The target is a RES domain-containing protein from Terrihabitans soli, and the sequence used here may be a single domain of it.

Target sequence: MNTDQLIQSHPNPALLILRGVRLILKSRRRWTKGAMARDRFGETVMSYGSDASCFCLYGAVRRASDELGLTSYRSWAITSLNTAAGGCMITFNDREKTRHQDVIALLDRAIQEAA

The site is mostly helical, with aromatic and aliphatic side chains to pack against and serines and threonines that offer hydrogen bonds. The binder is an antibody Fv.

Starting design: VH: EVQLVESGGGLVQPGGSLRLSCAASGFTLSNYHIHWVRQAPGKGLEWVAVINAGPPRTAYADSVKGRFTISADTSKNTAYLQMNSLRAEDTAVYYCARSTKDDGEVLAYWGQGTLVTVSS VL: DIQMTQSPSSLSASVGDRVTITCRASQDIIFDLAWYQQKPGKAPKLLIYSADKLQSGVPSRFSGSGSGTDFTLTISSLQPEDFATYYCQQHLLSTATFGQGTKVEIK

Folding the sequences together gives this model.
Amino acid sequence: MNTDQLIQSHPNPALLILRGVRLILKSRRRWTKGAMARDRFGETVMSYGSDASCFCLYGAVRRASDELGLTSYRSWAITSLNTAAGGCMITFNDREKTRHQDVIALLDRAIQEAA
Amino acid sequence: EVQLVESGGGLVQPGGSLRLSCAASGFTLSNYHIHWVRQAPGKGLEWVAVINAGPPRTAYADSVKGRFTISADTSKNTAYLQMNSLRAEDTAVYYCARSTKDDGEVLAYWGQGTLVTVSS
Amino acid sequence: DIQMTQSPSSLSASVGDRVTITCRASQDIIFDLAWYQQKPGKAPKLLIYSADKLQSGVPSRFSGSGSGTDFTLTISSLQPEDFATYYCQQHLLSTATFGQGTKVEIK
């Protein structure tokens, strides 16, 4: 489905991005801290590259919005995540104590609030 | 060519209302975000509001929430800023700007601005 | 909302000087920062976006750097047409907040 079809079939393109992030980060090994994306060897790579194997929240937002052709709605998805976090979702992702399940809970809350 | 033209500025008394228009050409309004940014005389830029004119989404600066409403008429390719309960501190040049398609709310295209003066 | 703080508020410089302006965000914005130039009576002009990407048509003497919360605009050799006010703006959120501005004046 191309970008125009996605927008026509769904009234909130930011929600589509959030659902894409949820899928990207579904398993713990797909999630990281301290970089937007890493390859399978743990080295920092571009979030849009074919060698990216895991992502932080922000990196996953960039990856999902790029793959969906919804980059113009990226800022709304990030705003939704900040609202759900009650603060900066980038800092939330990188805290020492943040676990993968906390990131998933944040995403589920943001998705529910955007629906 | 992308063009934004503001209109509707003028002199208004405190407590009054005014509606600004932002006529867009060279692109389809519903595919982009439109921002209002104001600048008081001799002061800096202050972001005011944003609309995505497709499925409408809006956000406002705290200084204008409850008083200003951003809207769009896609059939006229025009965005609006309805300003109610105007105050002296709302005196400014009001610009409309379009964000780029990529990289978030980067404001690459601006109109010339329209002056709003709130004075008794 | 993300507050943007610029430093200095104004500076005086001579043609040929290297000029550095800083911008601090109240929270981490990664690299989603833009810089604008504004001359009196004109609309702002985009110079740099995503912290270090030069907008088309902008001279290469302008450069940006930084990530996280601290960002810098550099003019490597100031030209007469560069005397203007410069603004930073975060573009991470849908709420596109600006710094208070830095006026660059001739010495």

Binder residues carry the prefix H: (heavy chain) or L: (light chain), and target residues have none. Numbering runs sequentially along each chain, without an antibody scheme. Nothing here is measured: the structures are predicted, and each outcome comes from comparing computed interfaces.

At the start, the heavy chain meets the target's T71 to W76 stretch and the loop at P11 and N12. The light chain covers Y58, I78, T79, I90 and their surroundings. Each mutant is built on the best design so far and compared with it.

The first mutant, H:H33Y in CDR-H1, is predicted to impair binding. The histidine hydrogen-bonds to the backbone of S72 and rests against W76. With tyrosine, the antibody cannot be placed reliably on the target, so the new contacts are unknown. The longer ring may not fit this space. Histidine stays.

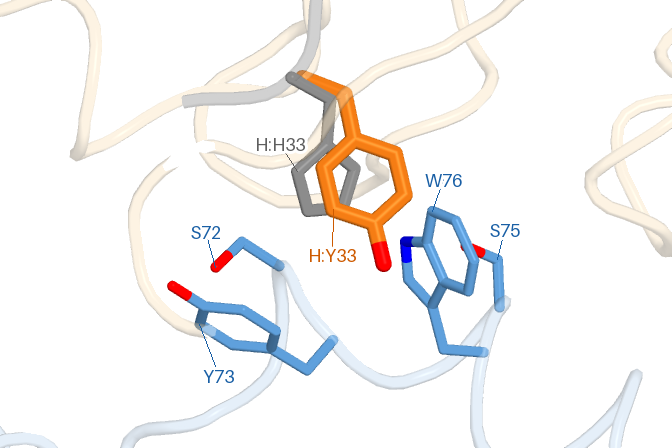
H:H33Y laid onto the earlier design's pose, with the old side chain in gray, the new one in orange and target residues S72, Y73, S75 and W76 in blue. Throughout, dashed lines are the polar contacts of just the one model drawn; only those that persist from model to model count as bonds in the text.

With L:S94W in CDR-L3, predicted affinity decreases. The serine lies against W76 and hydrogen-bonds to T79 through both backbone and side chain. The mutant yields no trustworthy complex, but an indole is plausibly too large to sit so close to the target helix. The swap is dropped.

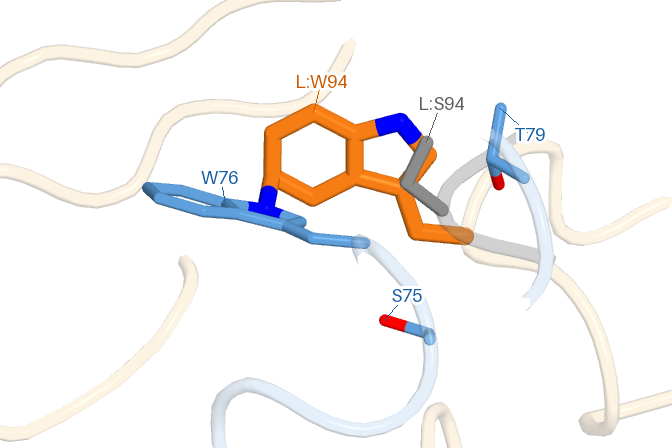
L:S94W with target residues S75, W76 and T79.

The CDR-H2 mutant H:V50Y is expected to be a weaker binder. Valine gives W76 a compact nonpolar surface to lean on. Tyrosine may crowd that tryptophan, though the mutant's binding mode is too uncertain to show it. Valine is retained.

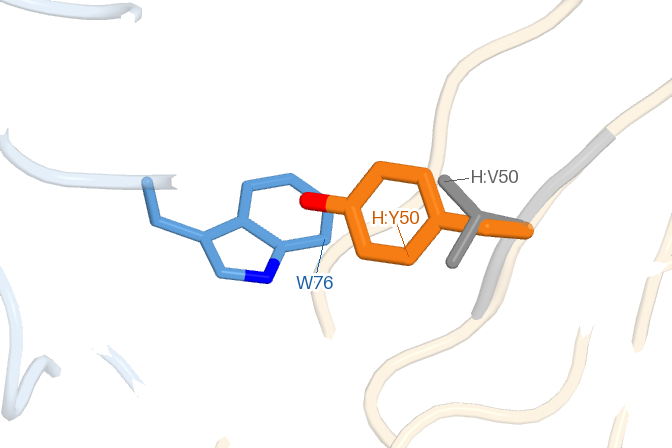
H:V50Y laid onto the earlier design's pose, beside target residue W76.

For L:L92V in CDR-L3, computed binding goes down. Leucine reaches into a hydrophobic patch formed by Y58, I78 and I90. Valine is shorter and branches nearer the backbone, so it probably fills the patch less well, although there is no dependable pose to check. The swap is set aside.

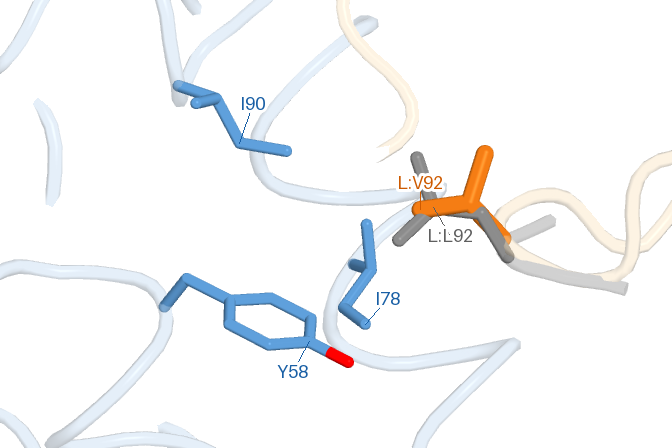
L:L92V laid onto the earlier design's pose, with target residues Y58, I78 and I90.

At the same position, L:L92W reduces predicted binding. Leucine's packing against Y58, I78 and I90 gives way to a complex whose arrangement is unclear. Tryptophan offers more nonpolar surface, but its broad, rigid rings may be a poor match for the patch. The starting design remains the best design so far.

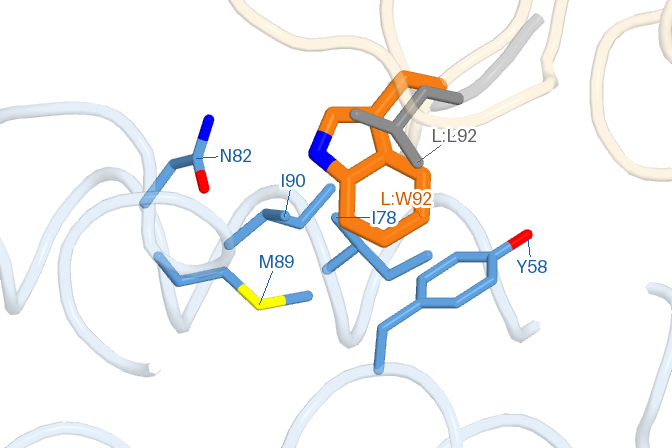
L:L92W laid onto the earlier design's pose, with target residues Y58, I78, N82, M89 and I90.

With L:I30A in CDR-L1, predicted affinity increases greatly. Isoleucine touches Y58 and I90, whereas alanine keeps only Y58. The heavy chain's contacts also change. H:H33 trades its bond to the S72 backbone and its W76 contact for packing against S72 and Y73, the backbone of H:G54 gains a hydrogen bond to Y73, and H:P55 leaves P11. The local contacts do not explain the gain; perhaps a smaller side chain lets the whole Fv settle more comfortably. L:I30A is carried forward.

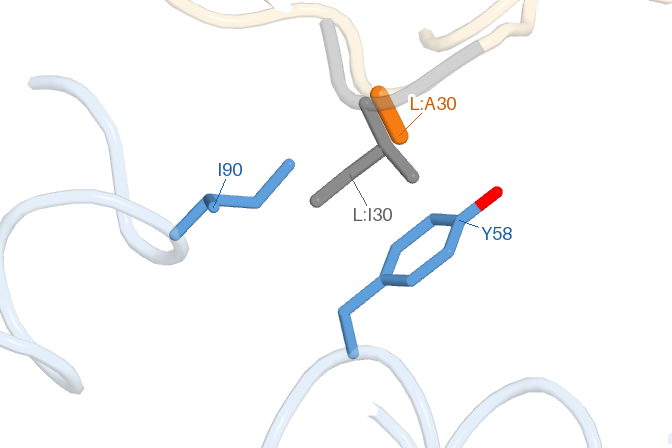
L:I30A with target residues Y58 and I90.

On this background, L:S94L is expected to be a much weaker binder. Leucine touches S75, W76 and T79 and keeps the backbone hydrogen bond to T79, but serine's side-chain bond to T79 and its backbone bond with S75 disappear. In the heavy chain, H:H33 returns to W76, H:P55 returns to P11, and H:G54 loses its bond to Y73. As with tryptophan, bulk here may keep the loop from seating against the helix. The swap is not kept.

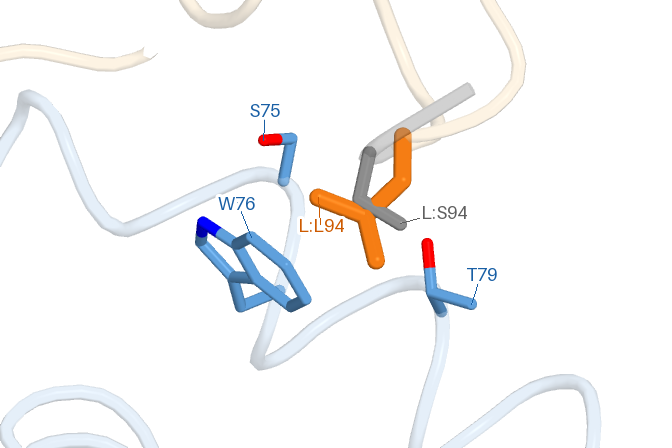
L:S94L with target residues S75, W76 and T79.

The next mutant combines H:N52Q in CDR-H2 with L:L92F in CDR-L3, and predicted binding is improved. The longer glutamine keeps asparagine's contact with Y73 and also reaches W76. Leucine touches only Y58 and I78 in the best design so far, while phenylalanine extends to M89 and I90, as suits a flat ring on a nonpolar surface. Among other shifts, H:R57 gains packing against W76, H:D102 forms a backbone bond with S72, and H:G54 loses its bond to Y73. Either swap could be responsible, and both are carried forward.

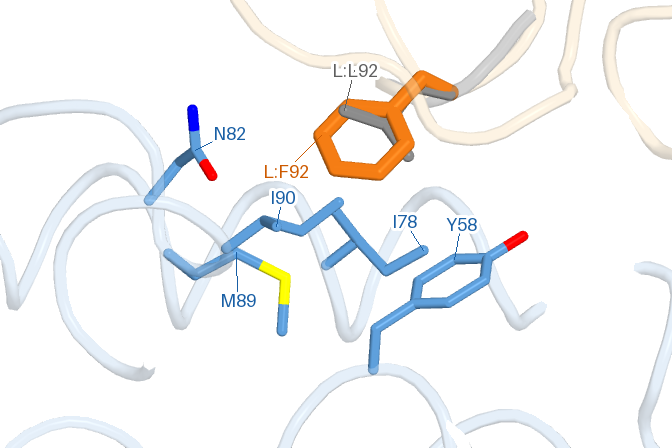
L:L92F with target residues Y58, I78, N82, M89 and I90.

Changing that ring with L:F92W is predicted to impair binding. Tryptophan touches Y58, I78, M89 and I90, just as phenylalanine does. The losses appear in CDR-L1, where L:F31 leaves M36 and L:D32 loses its hydrogen bond to Y58 and its salt bridge with R62. The larger ring seems to disturb the neighboring loop, which could also account for the earlier tryptophan result here. Phenylalanine stays.

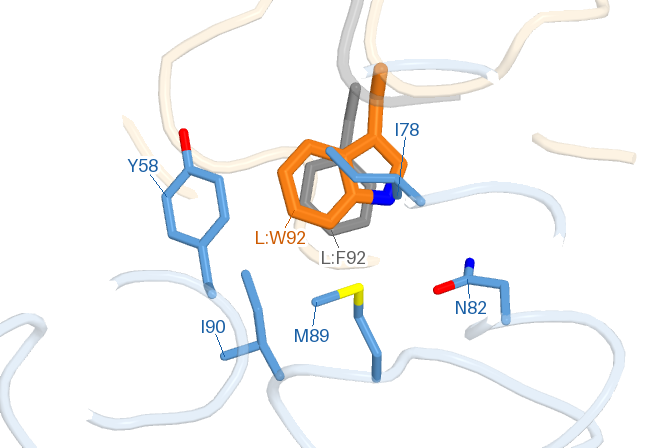
L:F92W with target residues Y58, I78, N82, M89 and I90.

With H:H33N, predicted binding is essentially unchanged. Histidine bonds to the S72 backbone and lies against Y73, while asparagine only grazes S72 and W76. Taken with H:H33Y, this suggests that the position tolerates a smaller polar residue more readily than a larger ring, and that histidine's contacts are dispensable. The best design so far keeps its histidine.

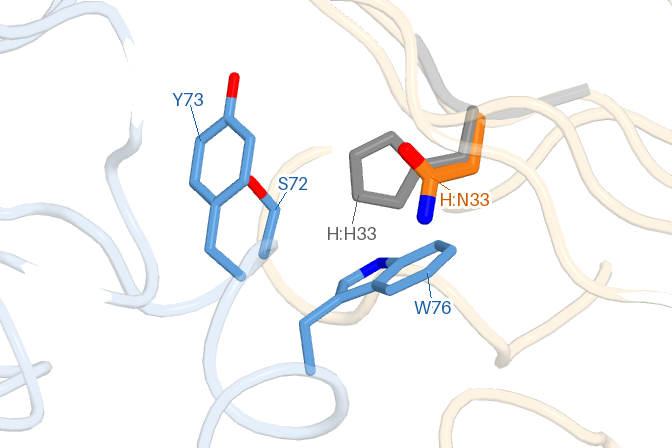
H:H33N with target residues S72, Y73 and W76.

When H:G54D in CDR-H2 is paired with H:D103R in CDR-H3, computed binding goes down sharply. H:54 only brushes Y73 before and after. H:D103 lies at the edge of S72 and R74, and the arginine replacing it finds no lasting partner. Elsewhere, H:P55 leaves P11, H:A59 leaves W76, and H:D102 loses its backbone bond with S72. Arginine may be repelled by R74, or replacing glycine may strain CDR-H2, but the pair cannot separate these causes. Neither swap is kept.

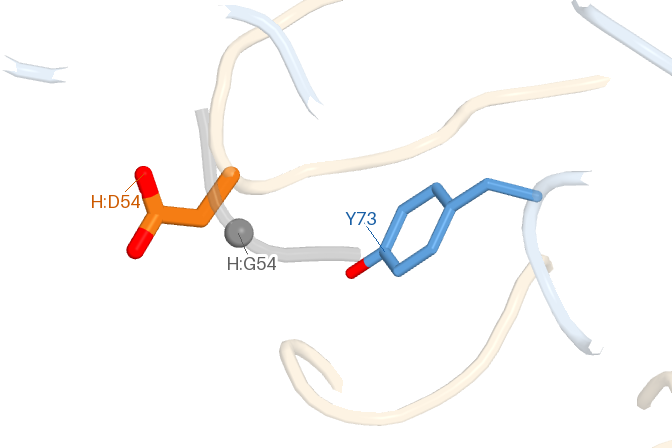
H:G54D with target residue Y73.

For L:S94A, computed binding goes up. Alanine keeps the packing against W76 and the backbone hydrogen bond to T79, giving up only the hydroxyl's bond to T79. No new contact accounts for the gain. The hydroxyl may cost more to bury than its bond repays, and the tryptophan and leucine results suggest that small size is what matters. L:S94A joins the best design so far.

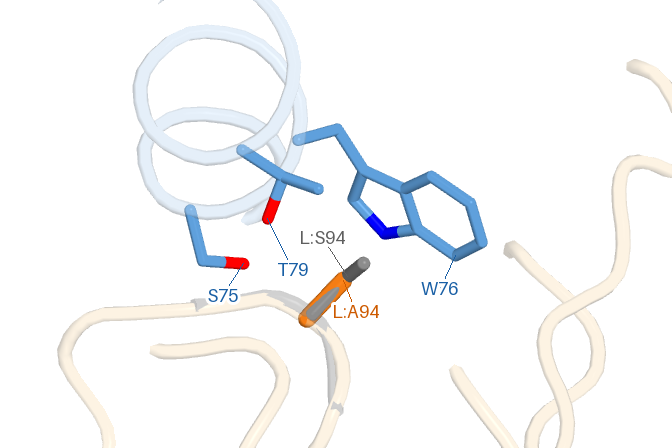
L:S94A with target residues S75, W76 and T79.

Combining H:P55T in CDR-H2 with L:D32V in CDR-L1 greatly decreases predicted affinity. Proline rests on P13, whereas threonine makes no consistent contact. Aspartate bonds to Y58 and pairs with R62, whereas valine merely skims Y58 and I90. The antibody shifts on the target: L:F31 picks up I90, but H:H33 loses a bond to S72 and its Y73 packing, and H:A53 loses its backbone bond to Y73. Removing the salt bridge is a plausible cause, as is losing proline's rigidity. Both swaps are dropped.

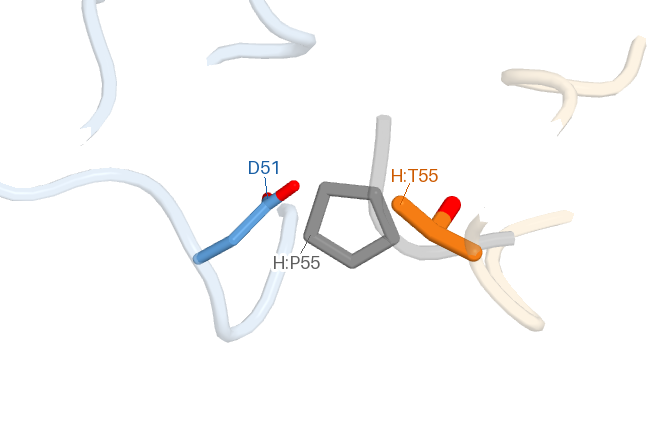
H:P55T with the old binder laid onto the new pose and target residue D51 drawn.

The CDR-H3 mutant H:G104F is expected to be a far weaker binder. Glycine makes a backbone-to-backbone hydrogen bond with S72. Phenylalanine replaces it with packing against S72 and Y73, while H:H33 loses a bond and packing at S72 and H:A53 loses its bond to Y73. The loop probably needs glycine to bring its backbone this close, and the added ring does not compensate. Glycine stays.

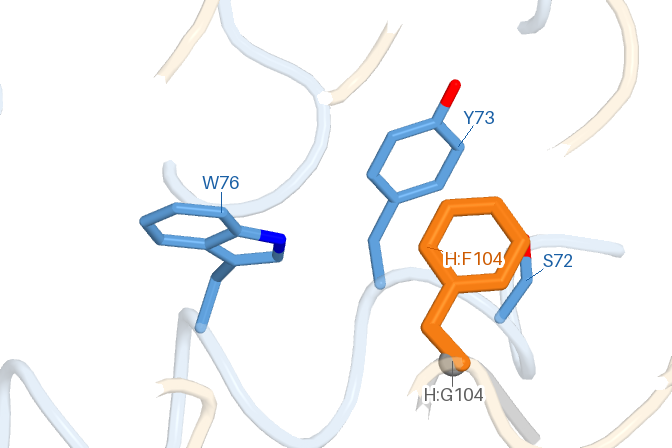
H:G104F with target residues S72, Y73 and W76.

The best design overall carries H:N52Q, L:I30A, L:L92F and L:S94A. Its interface is modelled with confidence, and its predicted binding is much improved over the start.

Final design: VH: EVQLVESGGGLVQPGGSLRLSCAASGFTLSNYHIHWVRQAPGKGLEWVAVIQAGPPRTAYADSVKGRFTISADTSKNTAYLQMNSLRAEDTAVYYCARSTKDDGEVLAYWGQGTLVTVSS VL: DIQMTQSPSSLSASVGDRVTITCRASQDIAFDLAWYQQKPGKAPKLLIYSADKLQSGVPSRFSGSGSGTDFTLTISSLQPEDFATYYCQQHFLATATFGQGTKVEIK

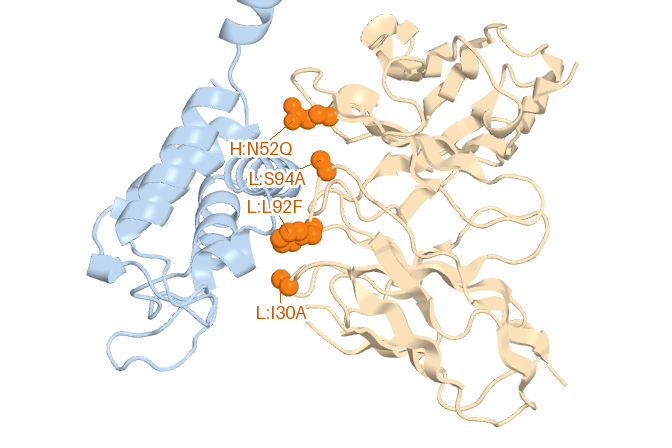
The whole final complex, with the target in pale blue, the binder in pale orange and side chains that differ from the start as orange spheres.

The predictions favor a binder that covers the hydrophobic patch of Y58, I78, M89 and I90 while staying close to the T71 to T79 helix. On the light chain, they favor alanine at L:30, beside Y58, and at L:94, beside W76 and T79. Phenylalanine at L:92 spans the patch, although its gain over leucine is seen only together with H:N52Q. An acidic L:D32 supplies polar contacts to Y58 and R62.

On the heavy chain, the favored design surrounds W76 with H:V50, H:Q52, H:R57 and H:A59. CDR-H3 holds S72 through the backbones of H:D102 and H:G104, while H:D103 pairs with R74. Either histidine or asparagine serves at H:33.

The predictions disfavor tyrosine at H:33 or H:50, phenylalanine at H:104, large side chains at L:94, and valine or tryptophan at L:92. They also disfavor H:G54D with H:D103R and H:P55T with L:D32V, each judged only as a pair. Where a loop's backbone already hydrogen-bonds to the target helix, as at L:94 and H:104, they favor keeping the side chain small.